Fitting a nanobody to a RelE/ParE family toxin from Dietzia

The surface this nanobody covers has three parts: a loop bearing acidic side chains, a stretch of beta sheet, and a neighboring patch formed by helices. It belongs to a RelE/ParE family toxin from a type II toxin-antitoxin system of Dietzia. All structures here are computed rather than measured, so read every effect on binding as a prediction.

Target sequence: MDVEYATKKLERTCNSSRLLKKEFGAPAGKAVEKRIVQLRTADCMDDLKYVTGKWHEMSGDLKGEWAAHLTPNWRIVVVPVGNDAVQVVRIEDYH

Starting nanobody: QVQLVESGGGLVQAGGSLRLSCAASGSTDSIFRMGWYRQAPGKQRDFLAVILVVGNTNYADSVKGRFTISRDNAKNTAYLQMNSLKVEDTAVYYCAALLAGLGRLDYWGQGTQVTVSS

Backbone model:
Amino acid sequence: MDVEYATKKLERTCNSSRLLKKEFGAPAGKAVEKRIVQLRTADCMDDLKYVTGKWHEMSGDLKGEWAAHLTPNWRIVVVPVGNDAVQVVRIEDYH
Amino acid sequence: QVQLVESGGGLVQAGGSLRLSCAASGSTDSIFRMGWYRQAPGKQRDFLAVILVVGNTNYADSVKGRFTISRDNAKNTAYLQMNSLKVEDTAVYYCAALLAGLGRLDYWGQGTQVTVSS
């Protein structure tokens, strides 16, 4: 899928191994890189159930958003855009 | 910083229609989704509808088919069209915006009263 970013700051950060490490530390930064490769390789969201990261559709008022684990405390959140693209919207610590 | 202002609330008879507006101002470029919620006296705040900047929508089952969320990206404004209103739709209606980026950052409006009379 084509990978888009909701903000220029997300795009710049996610496309730089150095900025990812600076922002999130080495383990989470490397996990972000891996999740983006998974998104780029997949043809649709359903393909992600066969890769690591526990990709899942979120629930409640967040239904339509998808998340994967980065570390025990961090997740990446994306949304499908049509049938052939996905947008990265948040990288967040979760409770 | 984002500020949200709801408008279009008021008194309406059961079976009637009402359109709410939520105008966003400030640093609006990072708004990823806008949504509508309501709170009746003595009750929890309920989710109603959400629209993503990419156009996807989601509705609570209780309003599906009666309420429609839409967005004008040029105006940074979300709308809630409410049809076939019932007395149980009486509440304060809130707009919320969720920003894209690092962390989760929500902004809320002050609310607008909707009163449905029989």

Numbering is sequential along each chain and follows no antibody scheme. At the start, binder residues R33, Y37 and F47 gather around D61 in the target's acidic loop, while binder F32 lies against target E65, V79 and V89. In CDR3, G101 and G103 hydrogen-bond to the backbone of a target strand, and L102 rests on the helical patch. Each candidate is built from and compared with the current lead, initially this starting design.

The first candidate, R33Y/L52N in CDR1 and CDR2, is predicted to destabilize the complex greatly. Binder R33 forms salt bridges with target D61 and E65, whereas L52 only grazes the target. The model cannot place the variant reliably. Losing the positive charge beside the acidic loop is a likely cause, though the two replacements cannot be separated.

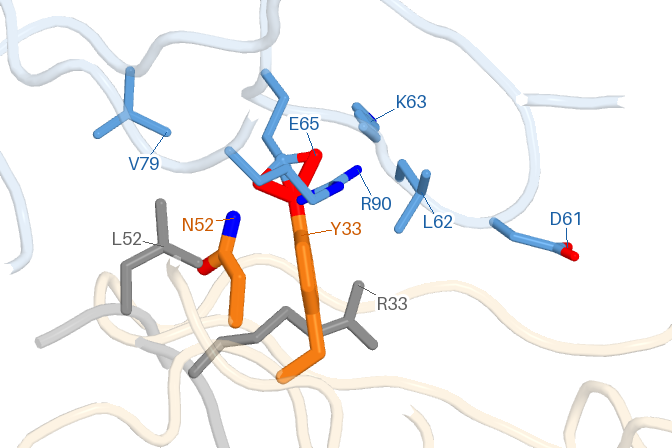
R33Y/L52N near target D61, E65 and V79, with old side chains in gray, new ones in orange and target residues in blue. In every panel, a dashed line is a polar contact in that particular model; the text counts only contacts that most of the models share.

With L98R/G101R in CDR3, predicted binding is sharply reduced. Binder L98 lies against target R90, and G101 bonds to the backbone of target V89 and I91. No dependable arrangement emerges, but one arginine might repel R90 and the other might crowd the paired backbones.

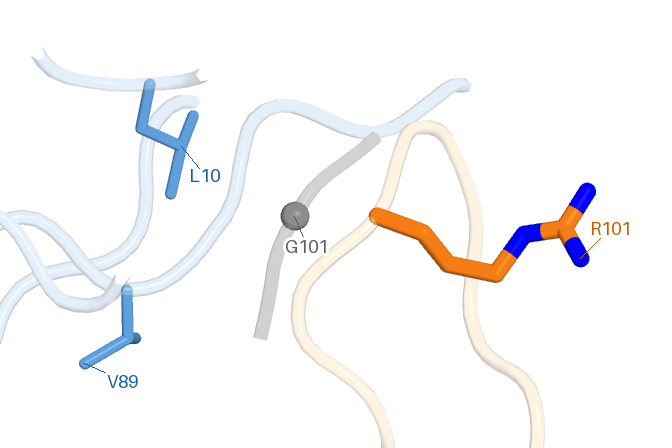
G101R with target L10 and V89.

G103P, also in CDR3, is predicted to be strongly deleterious. The glycine shares a backbone hydrogen bond with target I91. Proline has no amide hydrogen and restricts backbone shape, either of which could explain why the variant has no convincing fit.

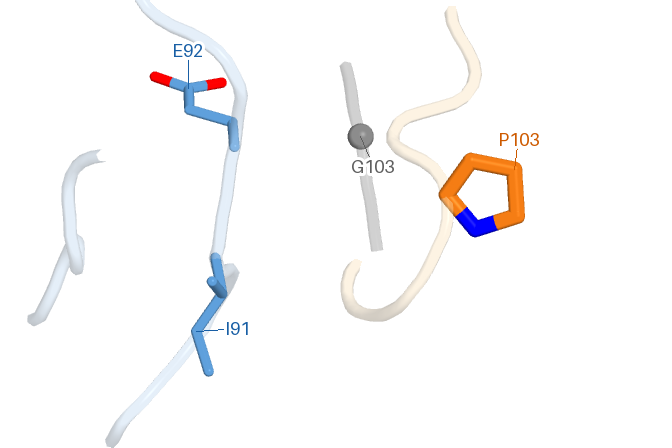
G103P beside target I91 and E92.

Pairing CDR1 and CDR3 replacements in S30N/A100N greatly reduces predicted binding. Binder S30 only brushes target T7, while A100 sits against target V89. The new contacts are uncertain, but a larger, polar side chain may fit poorly against that valine.

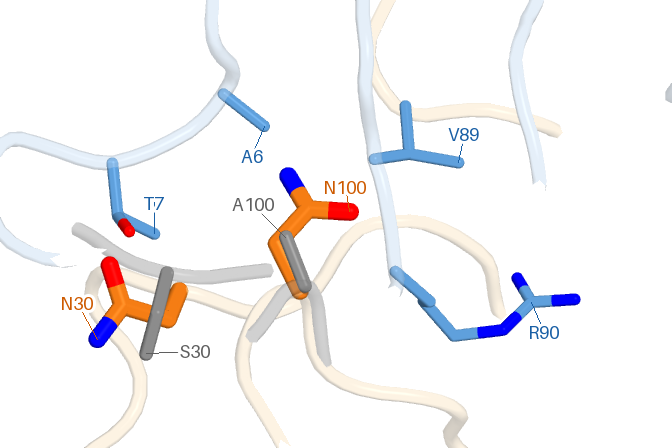
S30N/A100N with target A6, T7, V89 and R90.

F32L/L52S, in CDR1 and CDR2, is predicted to destabilize the complex severely. Binder F32 covers target E65, V79 and V89, with L52 at the margin of that patch. Shrinking both plausibly removes nonpolar cover from the sheet, although there is no trustworthy structure to confirm this.

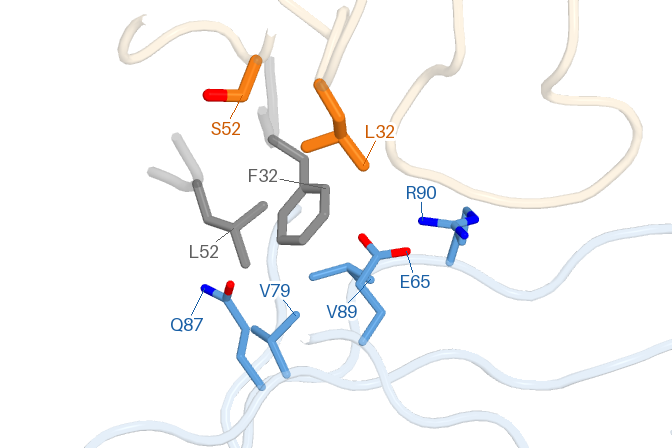
F32L/L52S with target E65, V79 and V89.

For V50L in CDR2, predicted binding is much reduced. The valine makes only glancing contact with target D61, and the leucine variant cannot be placed with confidence. So faint a contact does not explain the loss; perhaps there is no room for a longer side chain.

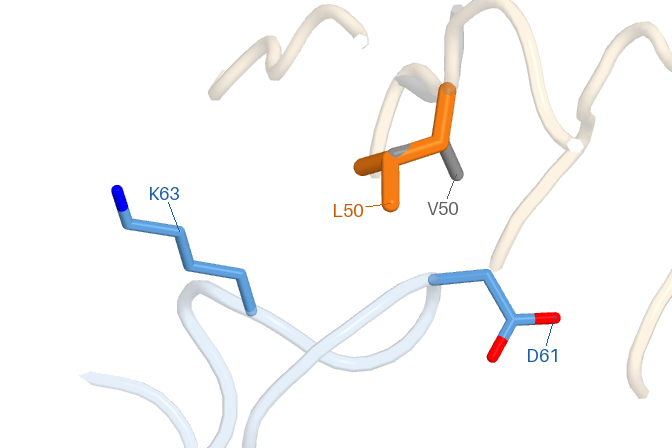
V50L near target D61 and K63.

N58T in CDR2 is predicted to be neutral. Threonine keeps the contact with target K63 but gives up asparagine's hydrogen bond to the backbone of target G60, suggesting that this bond is dispensable. The starting design remains the current lead.

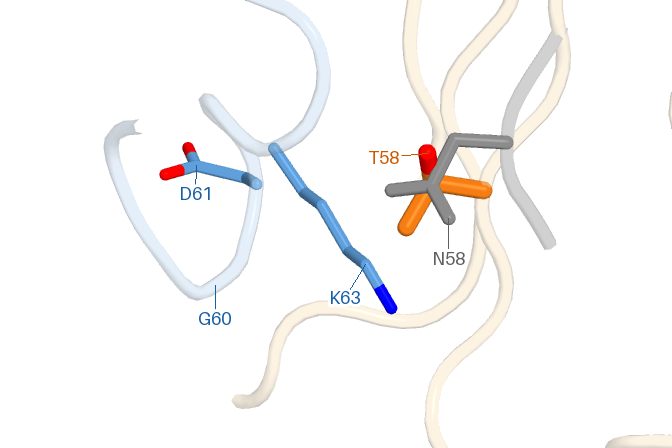
N58T with target G60, D61 and K63.

S30N/L102F, in CDR1 and CDR3, is predicted to stabilize the complex and becomes the current lead. Binder N30 now settles against target T7. F102 keeps leucine's contacts with target K9, L10, E23 and F24 and adds T13, so the ring seems to fill the helical patch more fully. Either replacement may contribute. Since S30N is tolerated here, A100N looks the likelier cause of the earlier loss.

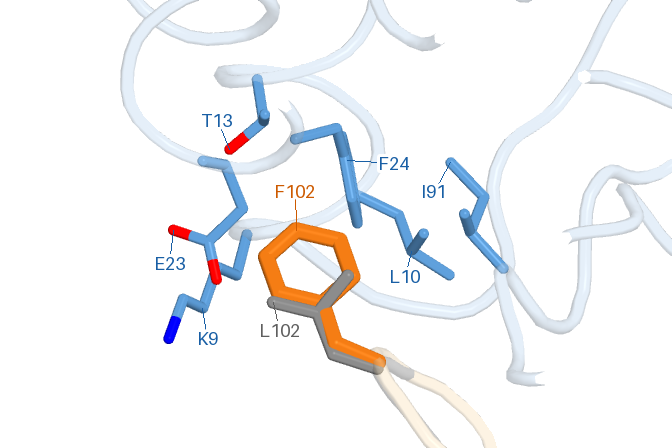
L102F among target K9, L10, T13, E23 and F24.

With V50T/L52I in CDR2, predicted binding is improved, and both replacements join the current lead. Binder T50 contacts target D61 and hydrogen-bonds to its backbone, while I52 loses the contact that leucine had with target V79. Binder R33 trades its D61 salt bridge for packing against target L62 and E65, and binder F47 reaches target G60. Threonine offers a hydroxyl at about valine's size, which may suit a tight polar site better than leucine does, but its effect is not isolated.

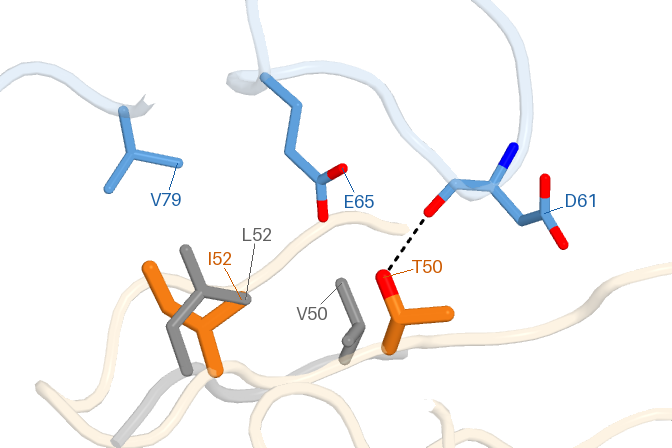
V50T/L52I with target D61, E65 and V79.

N58D/F102D, in CDR2 and CDR3, is predicted to be highly deleterious. Binder N58 bonds to the backbone of target G60, and F102 covers the helical patch. With no reliable model of the variant, we can only infer that one aspartate is unwelcome near the acidic loop and the other is a poor substitute for a nonpolar ring.

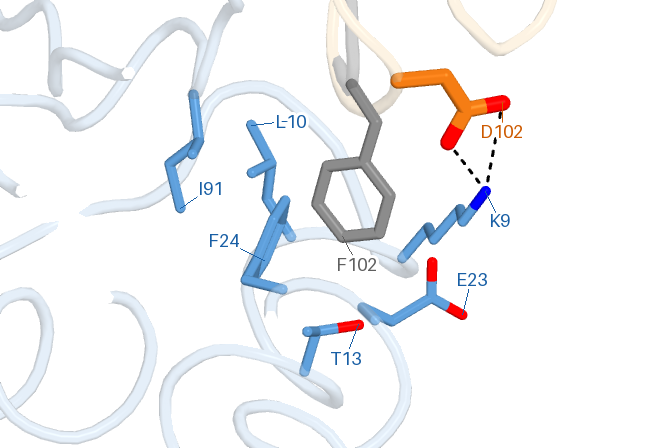
F102D among target K9, L10, T13, E23 and F24.

In the same two loops, N58D/G101E leaves predicted binding greatly reduced. The binder's position becomes uncertain. Glutamate may obstruct glycine's close approach to target V89 and I91, as arginine may have done, but neither replacement at 101 is tested alone and N58D could share the blame.

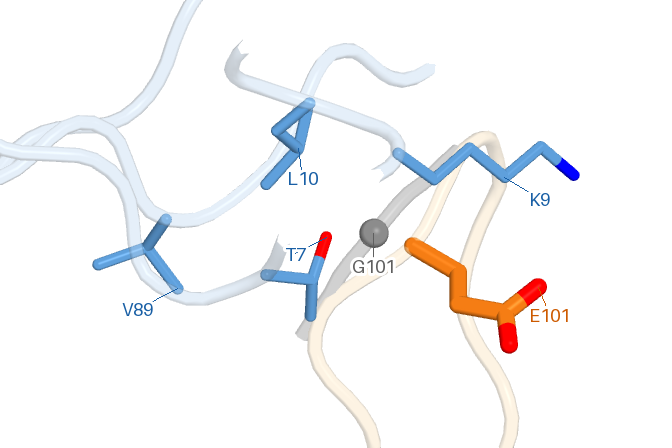
G101E near target T7, K9, L10 and V89.

L98Y in CDR3 is predicted to destabilize the complex markedly. Tyrosine loses leucine's contact with target R90 and only skims D61, so the ring may be too bulky for this spot. The rest of CDR3 shifts too: F102 gains target I91, L105 meets target R90, G103 loses its backbone bond, and R104 leaves the like-charged target R75.

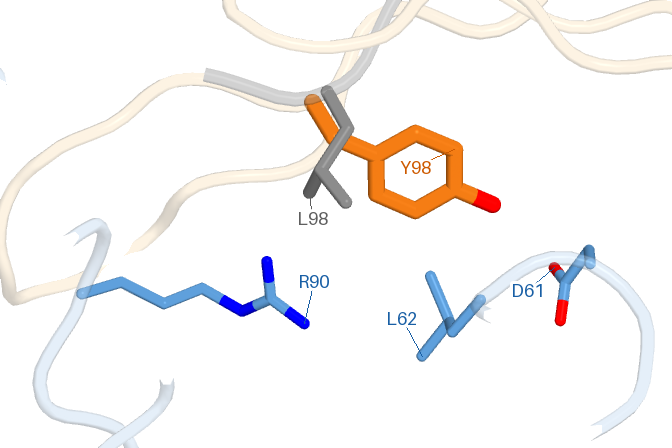
L98Y with target D61, L62 and R90.

The CDR3 pair F102P/G103E is predicted to be very deleterious. It removes the ring from the helical patch and alters the glycine bonded to target I91. No credible complex results, plausibly because both packing and loop shape suffer.

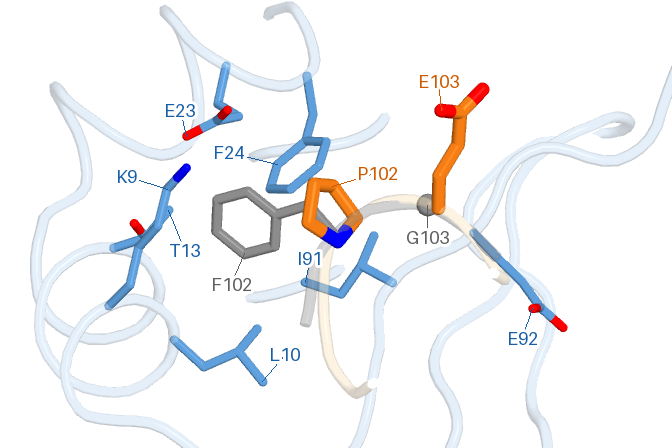
F102P/G103E with target L10, F24, I91 and E92.

After L98T in CDR3, predicted binding is essentially unchanged, and the current lead stays. Threonine still contacts target R90. The shifts at binder positions 102 to 105 seen with L98Y recur here, so they are unlikely to explain that candidate's loss alone. Binder D106 also comes near the like-charged target E92.

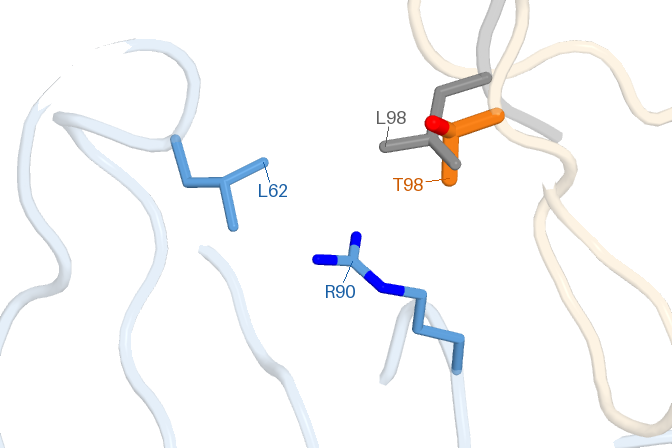
L98T beside target L62 and R90.

F32D/F102N, in CDR1 and CDR3, is predicted to destabilize the complex heavily. Binder D32 keeps target V89 but loses V79 and brings negative charge close to E65. Of the helical patch, N102 retains only target F24. Both sites appear to prefer large nonpolar side chains, though their shares of the loss are unknown.

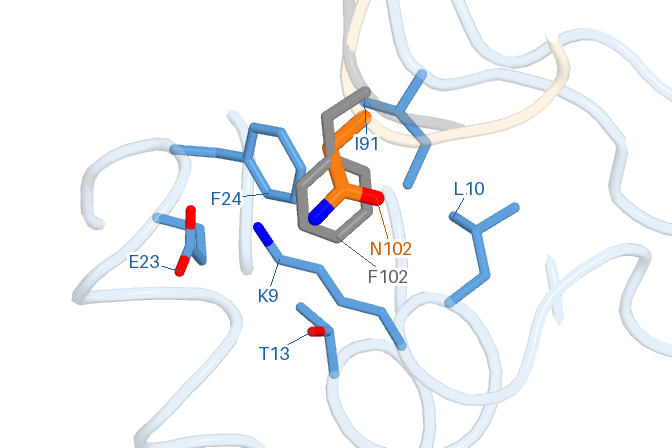
F102N among target K9, L10, T13, E23 and F24.

V54F in CDR2 is predicted to be beneficial and is carried into the current lead. The valine by now has no steady contact, whereas phenylalanine reaches target Q87, probably extending the covered part of the sheet. CDR3 shifts as it did with L98T, including the loss of the G103 backbone bond.

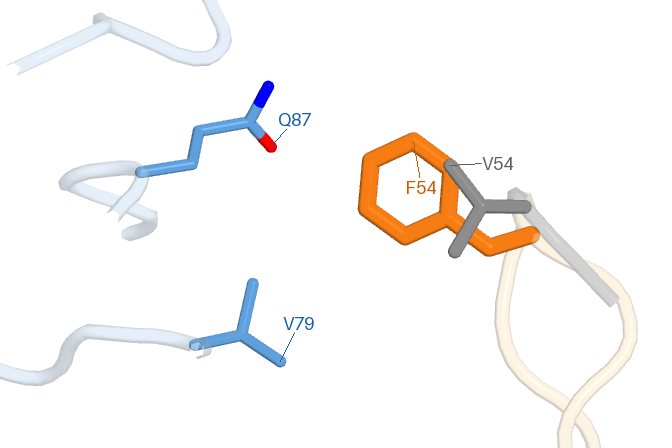
V54F with target V79 and Q87.

I52L/L98A, in CDR2 and CDR3, is predicted to be about neutral and is not kept. Binder L52 gains target G64 and E65, and binder F32 gains E65 and R90. However, A98 scarcely reaches target R90 and L105 leaves it, while binder R33 loses its bond to the D61 backbone and its L62 contact and nears the positive R90. The gains and losses may cancel.

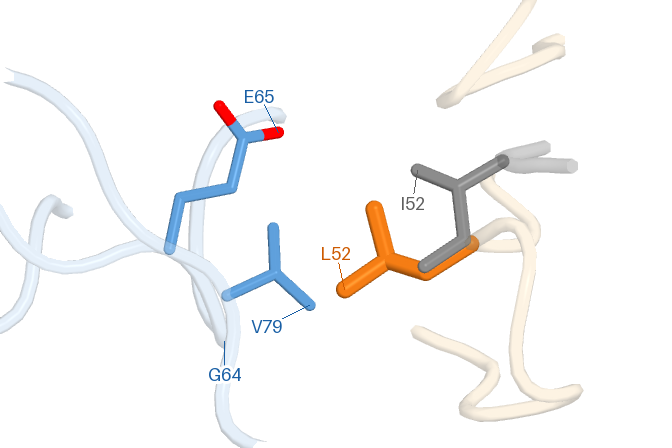
I52L near target G64, E65 and V79.

The best design overall carries S30N/V50T/L52I/V54F/L102F. Its predicted binding is greatly improved over the start, and its interface is modeled with confidence.

Final nanobody: QVQLVESGGGLVQAGGSLRLSCAASGSTDNIFRMGWYRQAPGKQRDFLATIIVFGNTNYADSVKGRFTISRDNAKNTAYLQMNSLKVEDTAVYYCAALLAGFGRLDYWGQGTQVTVSS

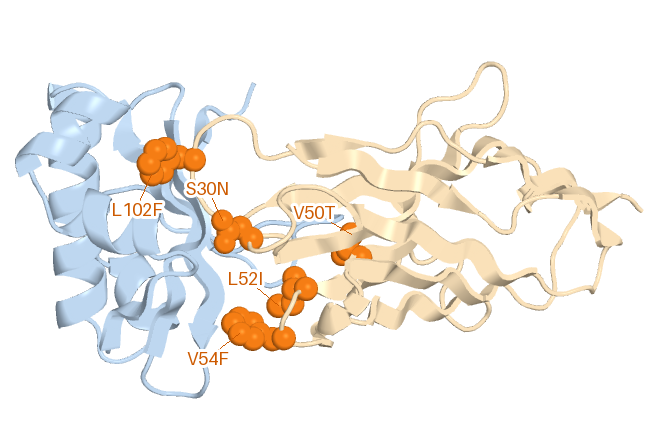
The whole final complex, with the target in pale blue, the binder in pale orange and side chains that differ from the start as orange spheres.

At the target's acidic loop, the predictions favor a positive charge and hydrogen-bonding groups: binder R33 pairs with target E65, while Y37 and a compact T50 bond to target D61, with F47 alongside. On the sheet they favor aromatic rings at binder positions 32 and 54, a small alanine at 100, and a glycine at 101 whose backbone pairs with target V89 and I91. On the helical patch they favor a large nonpolar residue at binder position 102, with phenylalanine there accompanied by N30 against nearby target T7.

Binder positions 58 and 98 both tolerate threonine. Single replacements argue against leucine at 50, tyrosine at 98 and proline at 103. Paired replacements suggest, less directly, avoiding loss of the charge at 33, small polar residues at 32 or 102, aspartate at 58, and larger polar or charged side chains at 100 and 101.